Side-chain changes in a minibinder against an HxlR-type protein

A glycine lay in a helix at the heart of the target site, leaving a spot with no side chain between aliphatic residues on one side and an aspartate and a lysine on the other. The target was an HTH hxlR-type domain-containing protein from Streptosporangiales, possibly a single domain of it, and the design was an 85-residue minibinder.

Target sequence: MSHQAEADRVLRSLGRDCLEHDPDVLRSVLDRVGDKWSLILIGLLDKGPMRFTELLRTAPGISRRMLTLTLRSLERDGLVKRVIYPESPPRVEYEVTPFGRTLSEPVLALTRWAADNQDTIRANRHAFDKAAGFDGDDLG

Starting binder sequence: SNAMQILLFFIYQNIGEEFYNKVLEELEKYKNGEKTEEEVLDELIKFRYRQMKEEGKGDMSEEEDEDEFQTGRNFLKIVVSFPFD

In silico complex, binder last:
């Protein structure tokens, strides 16, 4: 039994315990952890509030549509809030909430695991690629 | 900081390990006082430009290059602005 199979078993156990109260929320949170646009926006907003156009010209590769959808999703989950200043026209900024800041820890735990296991993953990839080429690509 | 690490992770995952390592190298020089913020940003943009030319030898869009470099500079300016704790 591999370590991956045991990890899968542990994750199912955690999922059962967490989901007994609100399974849709757990899935939404896991989607946020895996969503690069949600993470980069939370990271950028940590320095302070930013306007939509500032975010658009700061987040590499994000489209206007994706920025809109991502900010709306983050706002819906309470991770980001929209702040409206009474000007003519009104100025709108986005900022990370105290709740949104709490997402950084789980994300960083995952990134630390990846960094700690980088050499192992690379070795496994090289072994896999070599075995695949070994079967049919031995030209000497 | 947590935010800086998240942004560095984005670089690693979406741009690549080579650029990520270059960013870490330049940030260390900034931390040690060897380079100013502007010197670090200029070096990182230059390095990224060379990478993209190598990757996109068949891609010649100057408009996309300019917009991407300005966005990249804005992004990197945020990254560099975080304290090193």
């Amino acid at each position: 039994m591999s370590h991956q199979a045991e990890a899968d078993r542990v994750l199912r156990s955690l999922g059962r315990d967490c989901l007994e109260h609100d399974p849709d929320v757990l899935r939404s949170v896991l989607d946020r952890v895996g969503d690069k646009w949600s993470l980069i926006l939370i990271g950028l907003l940590d320095k302070g509030p930013m306007r939509f156009t500032e975010l658009l010209r700061t987040a590499p590769g994000i489209s206007r549509r994706m920025l809109t959808l991502t900010l709306r999703s983050l706002e819906r989950d309470g991770l980001v809030k929209r702040v409206i200043y009474p000007e003519s026209p009104p100025r709108v900024e986005y900022e990370v909430t105290p709740f949104g800041r709490t997402l950084s820890e789980p994300v960083l735990a995952l990134t630390r695991w990846a960094a700690d296991n980088q050499d192992t993953i690379r070795a496994n990839r090289h072994a896999f690629d070599k075995a695949a080429g070994f079967d049919g690509d031995d030209l000497g | 900081s947590n935010a800086m690490q998240i942004l560095l992770f984005f670089i690693y995952q979406n741009i690549g390990e080579e650029f990520y390592n270059k960013v870490l190298e330049e940030l260390e020089k900034y931390k040690n006082g060897e380079k100013t913020e502007e010197e670090v940003l200029d070096e990182l943009i230059k390095f990224r430009y060379r990478q993209m030319k190598e990757e996109g030898k068949g891609d010649m869009s100057e408009e996309e290059d300019e917009d991407e470099f300005q966005t990249g500079r804005n992004f990197l300016k945020i990254v560099v602005s975080f304290p090193f704790d």

All structures and binding effects described here came from computation, not from experiment.

The starting binder met the target with two helices. Helix 1 lay across the target's glycine, G43, and its neighbors I40 and L44, and also reached target S104, L108 and T111. Helix 4 covered target L44, D46 and K47 and the stretch from R57 to P60. Each mutant was made from, and compared with, the best design up to that point, called the parent.

1. The change S81W, in binder helix 4, was predicted to diminish binding greatly. In the parent, S81 made a backbone hydrogen bond to target K47, whereas the mutant could not be placed reliably on the target. Tryptophan has the same backbone groups as serine, so the likely difficulty was fitting its large ring into this spot.

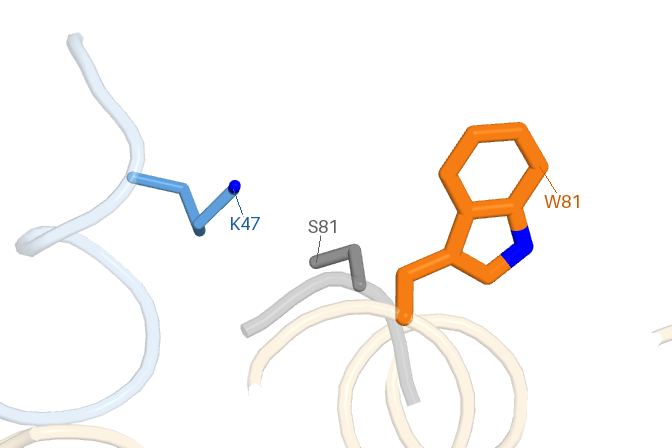
S81W overlaid on the parent's pose near target K47, with the old side chain in gray, the new one in orange and the target in blue. Only one of the repeated predictions is pictured each time, with dashes for its possible hydrogen bonds; the description keeps to bonds found in a majority of the models.

2. With T71W, also in helix 4, predicted binding was much weaker. The threonine had rested against target R57 and T58, and no dependable model of the complex emerged once it was replaced. A short side chain probably suited this close approach, where an indole ring could hold the two proteins apart.

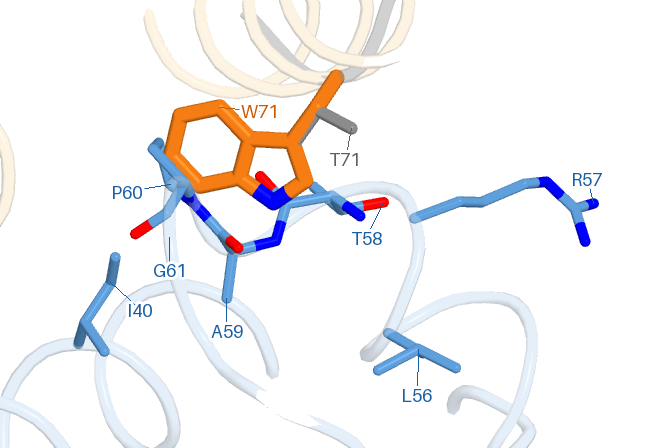
T71W overlaid on the parent's pose, with target I40 and the stretch from L56 to G61.

3. I6L, in helix 1, was computed to be favorable. The isoleucine had touched target L39, S104 and L108; the leucine kept S104 and L108 and exchanged L39 for V107. The two side chains are equal in size, but leucine branches farther from the backbone and is more at home in a helix, and either property may have helped. This mutant became the parent.

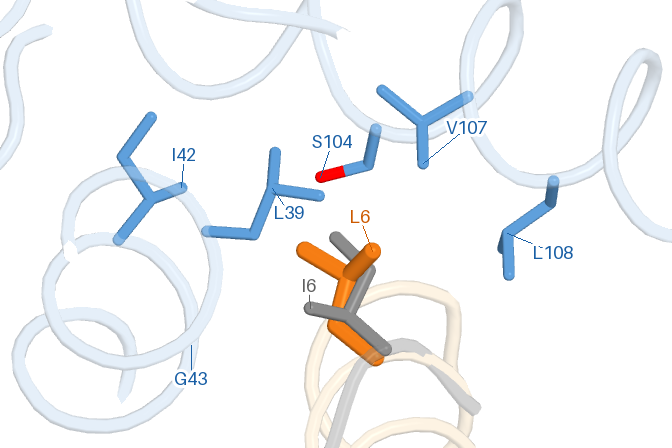
I6L among target L39, I42, G43, S104, V107 and L108.

4. At the next binder position, L7F was predicted to be very harmful. L7 had nestled against target I40, G43 and L44, while the mutant had no convincing bound arrangement. Both side chains are hydrophobic, which suggested a problem of shape: the hollow over the glycine may have fitted a leucine but not a longer, rigid ring.

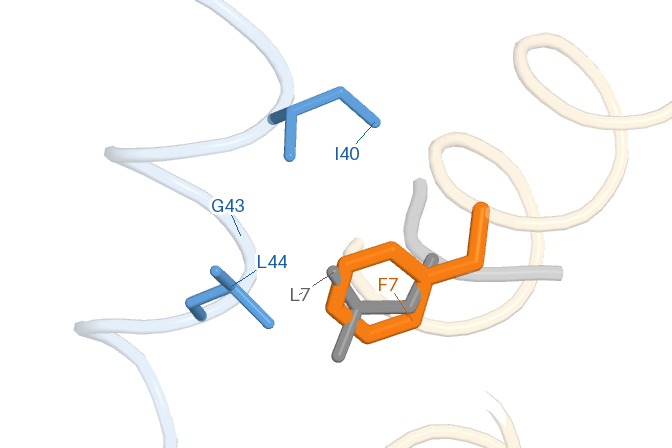
L7F beside target I40, G43 and L44.

5. A3E and F82D, made together, were computed to be strongly unfavorable. Binder A3 had lain against target G43 and D46, and binder F82 against target D46 and K47. The mutant's position on the target was uncertain. Each change put a carboxylate near that of target D46, making charge repulsion a plausible cause, although the effects of the two could not be separated.

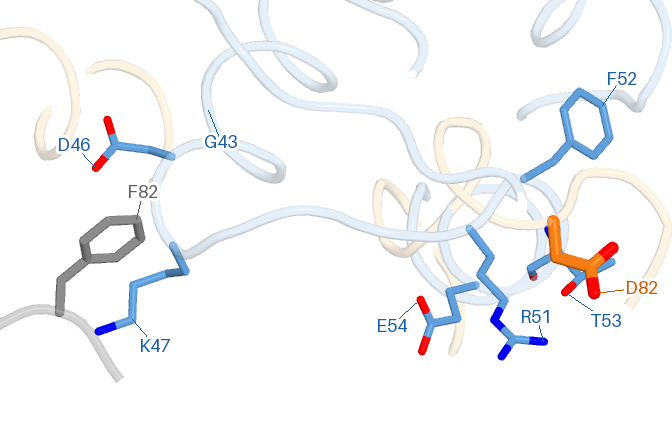
F82D overlaid on the parent's pose, with target residues including G43, D46 and K47.

6. Predicted binding was stronger with F9L, in helix 1. Phenylalanine and leucine both leaned on target T111, so the contacts did not explain the gain. The smaller, helix-favoring leucine may simply have supplied the same nonpolar contact more comfortably. L9 joined L6 in the parent.

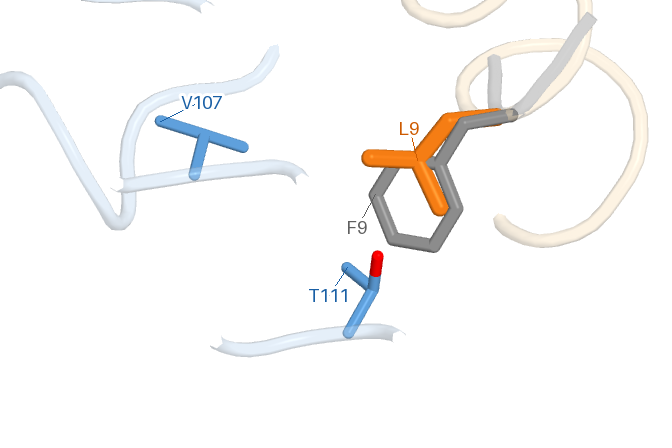
F9L next to target V107 and T111.

7. The pair A3G and G72L was predicted to boost binding. Where the alanine had pressed on target G43 and D46, the glycine made a backbone hydrogen bond to D46. Binder position 72, in helix 4, had no lasting contact with the target before or after. Elsewhere, binder I78 and S81 gained packing against target K47, and I78 lost touch with target M50. Removing a methyl group may have let helix 1 settle closer, and the leucine may have steadied helix 4, but neither change was tested alone. Both were carried forward.

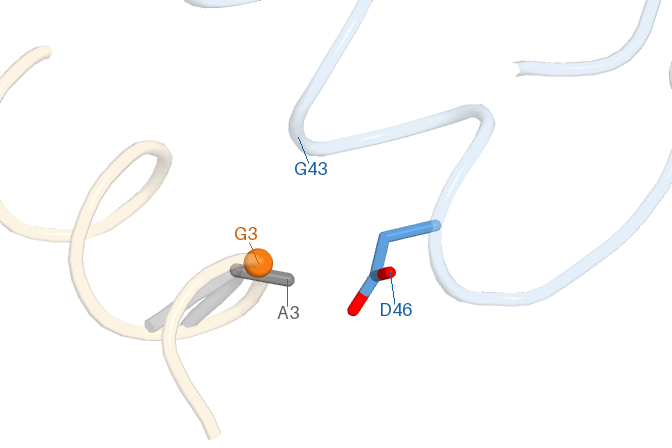
A3G facing target G43 and D46.

8. G3Q made predicted binding weaker. In place of the glycine's backbone hydrogen bond, the glutamine lay against target G43 and D46 and formed a hydrogen bond to target S104. At the same time, binder L6 lost contacts it had by then acquired with target I42 and G43, and binder I78 parted from target K47. The new side chain seemed to act as a wedge, making its own contacts at the expense of others.

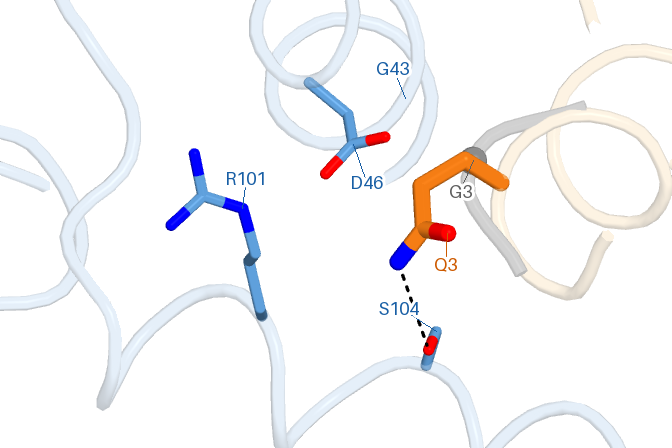
G3Q with target G43, D46, R101 and S104.

9. Combining F10W in helix 1 with I78L in helix 4 was predicted to be harmful. The tryptophan kept the phenylalanine's contacts with target W37, I40 and P60 and added K36, while the leucine, like the isoleucine, touched target L44 and K47. However, binder L6 no longer reached target I42, and binder S81 lost its packing on target K47. Either change could have shifted the binder enough to loosen the fit.

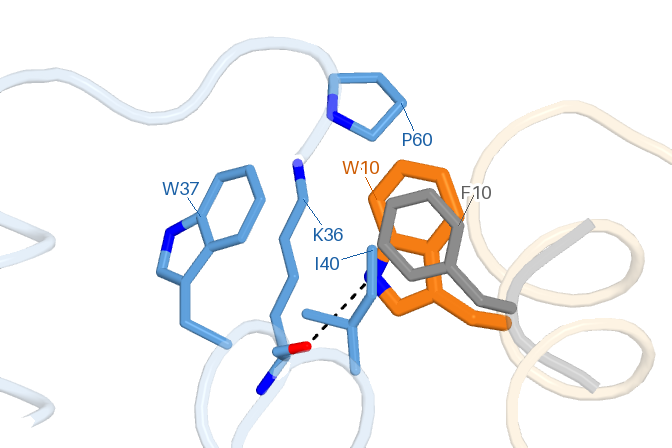
F10W among target K36, W37, I40 and P60.

10. Q5L, in helix 1, left predicted binding about the same. The leucine rested on target L108 just as the glutamine had. The methylene groups of glutamine may already have provided what nonpolar contact was useful here, and the parent kept Q5.

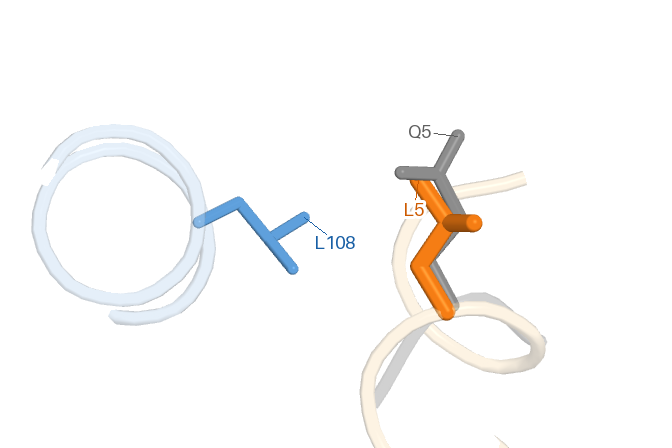
Q5L beside target L108.

11. The single change F10I was computed to be highly unfavorable. The parent's phenyl ring had bridged target W37, I40 and P60, and without it the binder found no well-defined place on the target. Isoleucine is hydrophobic too, but it is shorter and branches next to the backbone, so it probably could not span the same surface.

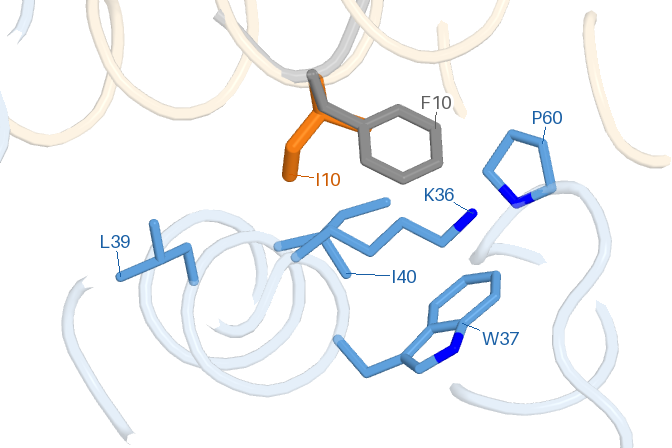
F10I overlaid on the parent's pose, with target K36, W37, L39, I40 and P60.

12. Q5W was predicted to be harmless, though of no clear benefit. The tryptophan kept the contact with target L108, and a hydrogen bond appeared between binder S1 and target D46. Since glutamine, leucine and tryptophan all fared alike, position 5 probably lay at the rim of the interface with room to spare. The change was not kept.

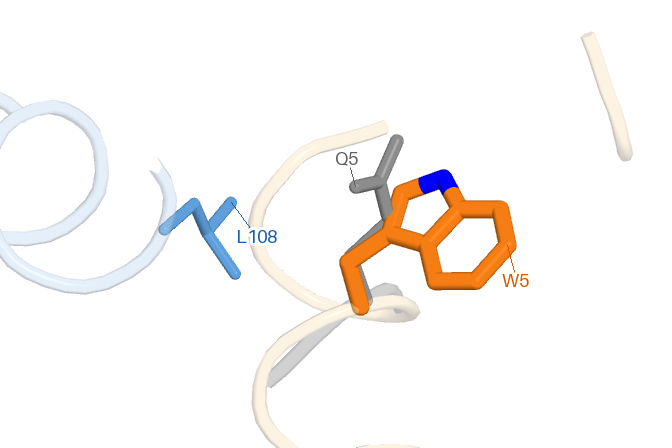
Q5W beside target L108.

13. P83V, at the end of helix 4, was predicted to be helpful. Neither residue touched the target consistently, but binder D85, in the tail just beyond, gained a salt bridge to target K47. Proline lacks an amide hydrogen and restricts the backbone, so its replacement may have let the end of the chain turn its carboxylate toward the lysine. V83 became part of the parent.

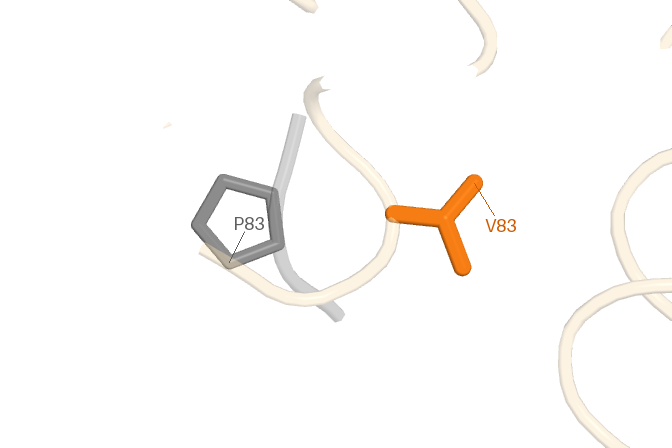
P83V, with the old binder overlaid on the new pose and no target residue near enough to be drawn.

14. When F10D and I78N were introduced together, predicted binding was far weaker. In this parent, F10 met target K36 as well as W37, I40 and P60, and I78 met target L44 and K47. The mutant gave no trustworthy complex. Polar groups are costly to strip of water against a largely nonpolar surface, which was a likely reason, though the share due to each change was unknown.

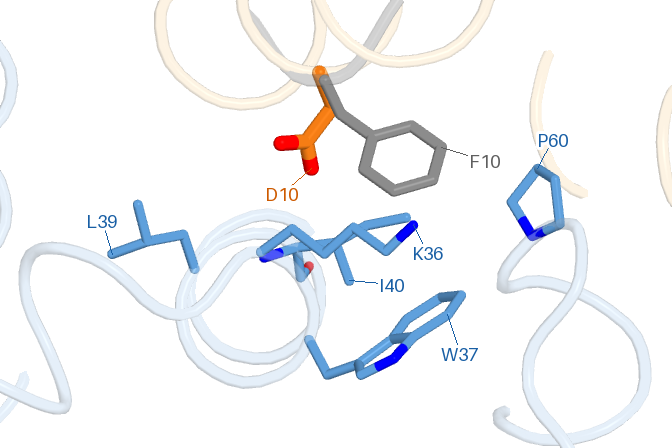
F10D overlaid on the parent's pose, with target K36, W37, L39, I40 and P60.

15. L6F was predicted to diminish binding. The parent's leucine touched target I42, G43 and L108. The phenylalanine retained these and extended to target L39, S104 and V107, and binder S81 gained a hydrogen bond to target K47. The contacts alone therefore did not account for the result. The ring may have crowded the groove between the target helices, showing that a wider footprint need not mean a better fit.

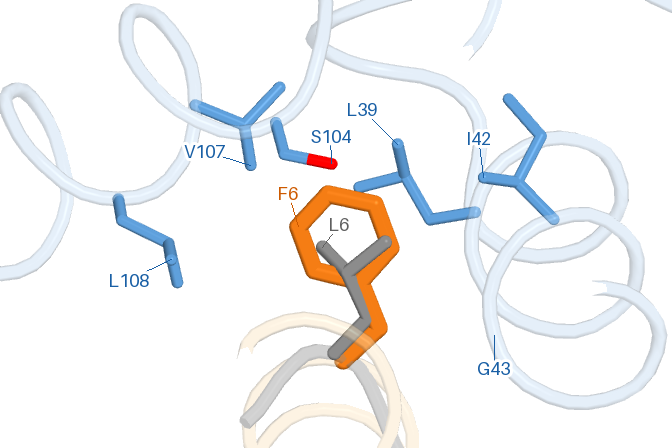
L6F among target L39, I42, G43, S104, V107 and L108.

16. F82Y, in helix 4, was computed to be roughly neutral. The phenylalanine had lain against target D46 and K47; the tyrosine stayed against K47 and formed hydrogen bonds to the target backbone at G43 and K47. A hydroxyl group must give up water to make such bonds, and the exchange may have come out about even. The parent retained F82.

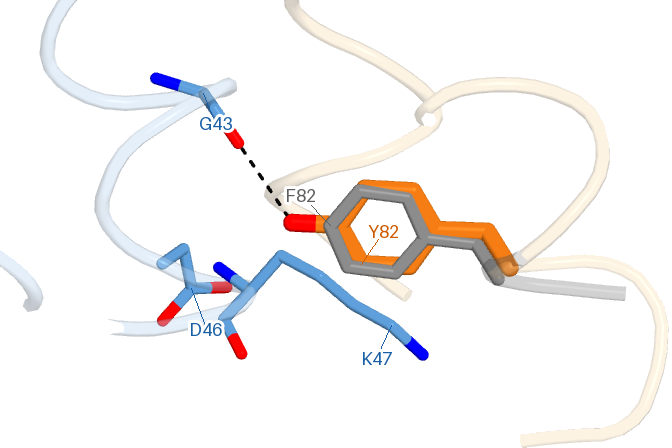
F82Y near target G43, D46 and K47.

17. G3N was computed to be unfavorable. The asparagine sat against target G43 and D46 and, like the glycine, had a hydrogen bond to D46. Binder N14 gained packing on target K36, but binder L6 drew away from target G43 and binder I78 from target K47. The resemblance to G3Q suggested that even the shorter amide took up too much room.

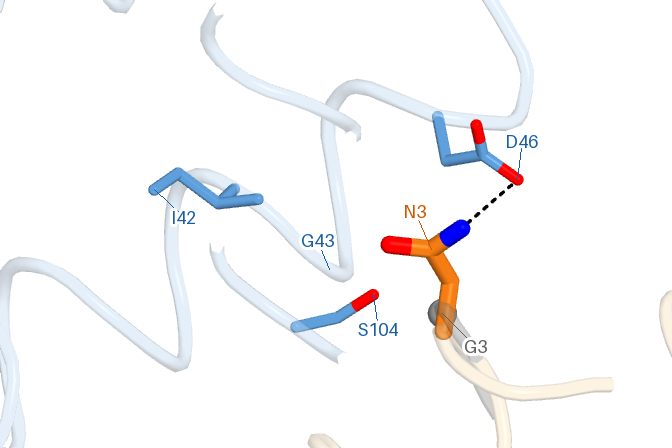
G3N with target I42, G43, D46 and S104.

18. With G3T, predicted binding was weaker than in the parent. The threonine contacted target G43 and D46 and kept a hydrogen bond to D46. Binder N2 traded its packing on target S104 for a hydrogen bond, and binder N14 came to rest on target K36, but binder L6 lost target I42 and G43. Every replacement of G3 had thus separated L6 from the target's glycine, consistent with a side chain here propping up the start of helix 1.

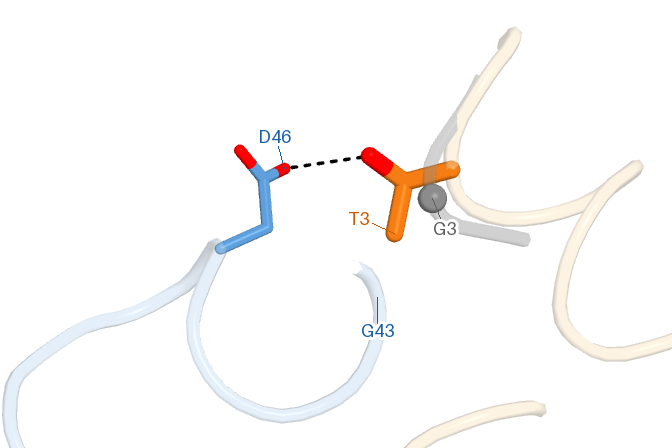
G3T facing target G43 and D46.

19. F10I, now made in the parent carrying V83, was predicted to diminish binding sharply. The phenylalanine had reached target K36, W37, I40 and P60, but the isoleucine touched only I40, and binder F75 lost its own contact with that residue. This supported the interpretation of mutant 11: the ring apparently covered a patch that isoleucine could not, and may also have helped to seat helix 4.

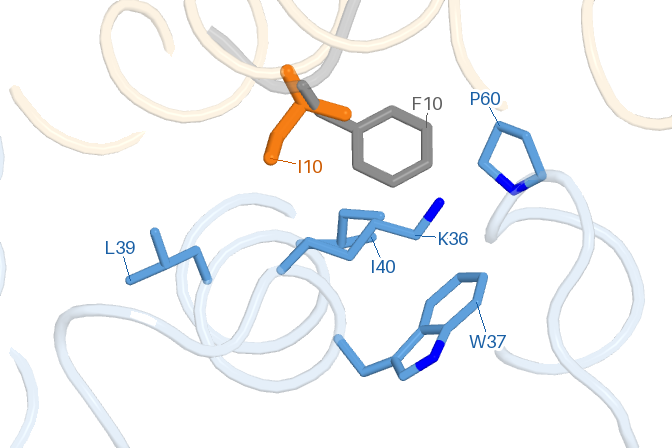
F10I among target K36, W37, L39, I40 and P60.

The best design overall was mutant 13, which carried A3G, I6L, F9L, G72L and P83V. Its predicted binding was far stronger than that of the starting design, and its interface was modelled with confidence.

Final binder sequence: SNGMQLLLLFIYQNIGEEFYNKVLEELEKYKNGEKTEEEVLDELIKFRYRQMKEEGKGDMSEEEDEDEFQTLRNFLKIVVSFVFD

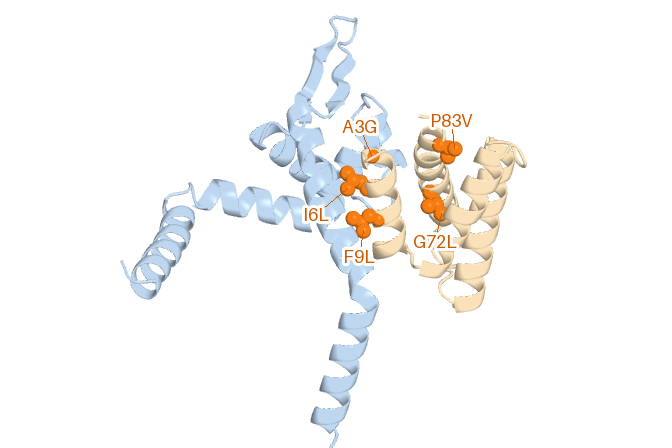
The whole final complex, with the target in pale blue, the binder in pale orange and the side chains that differ from the start as orange spheres.

For this target, the predictions favored a closely fitted hydrophobic center over target I40, G43 and L44, carried by binder L6, L7 and F10 in helix 1 and by F75 and I78 in helix 4. Leucine was preferred to phenylalanine at binder positions 6, 7 and 9, and to isoleucine at position 6. Position 10 called for the reach of phenylalanine toward target W37 and P60. The case for F75 and I78 rested mainly on their contacts, since the first was never changed and the second only alongside position 10.

Around that center, the predictions favored glycine at binder position 3, where the backbone met target D46, and valine over proline at position 83, which came with a salt bridge from binder D85 to target K47. Binder N14, N74 and S81 added hydrogen bonds to target K36, R57 and K47, respectively. Binder position 5 tolerated quite different side chains, and position 82 accepted phenylalanine or tyrosine. The models argued against larger residues at position 3, tryptophan at 71 or 81 and isoleucine at 10. On the less direct evidence of paired changes, they also disfavored acidic groups near target D46 and polar residues in the hydrophobic center.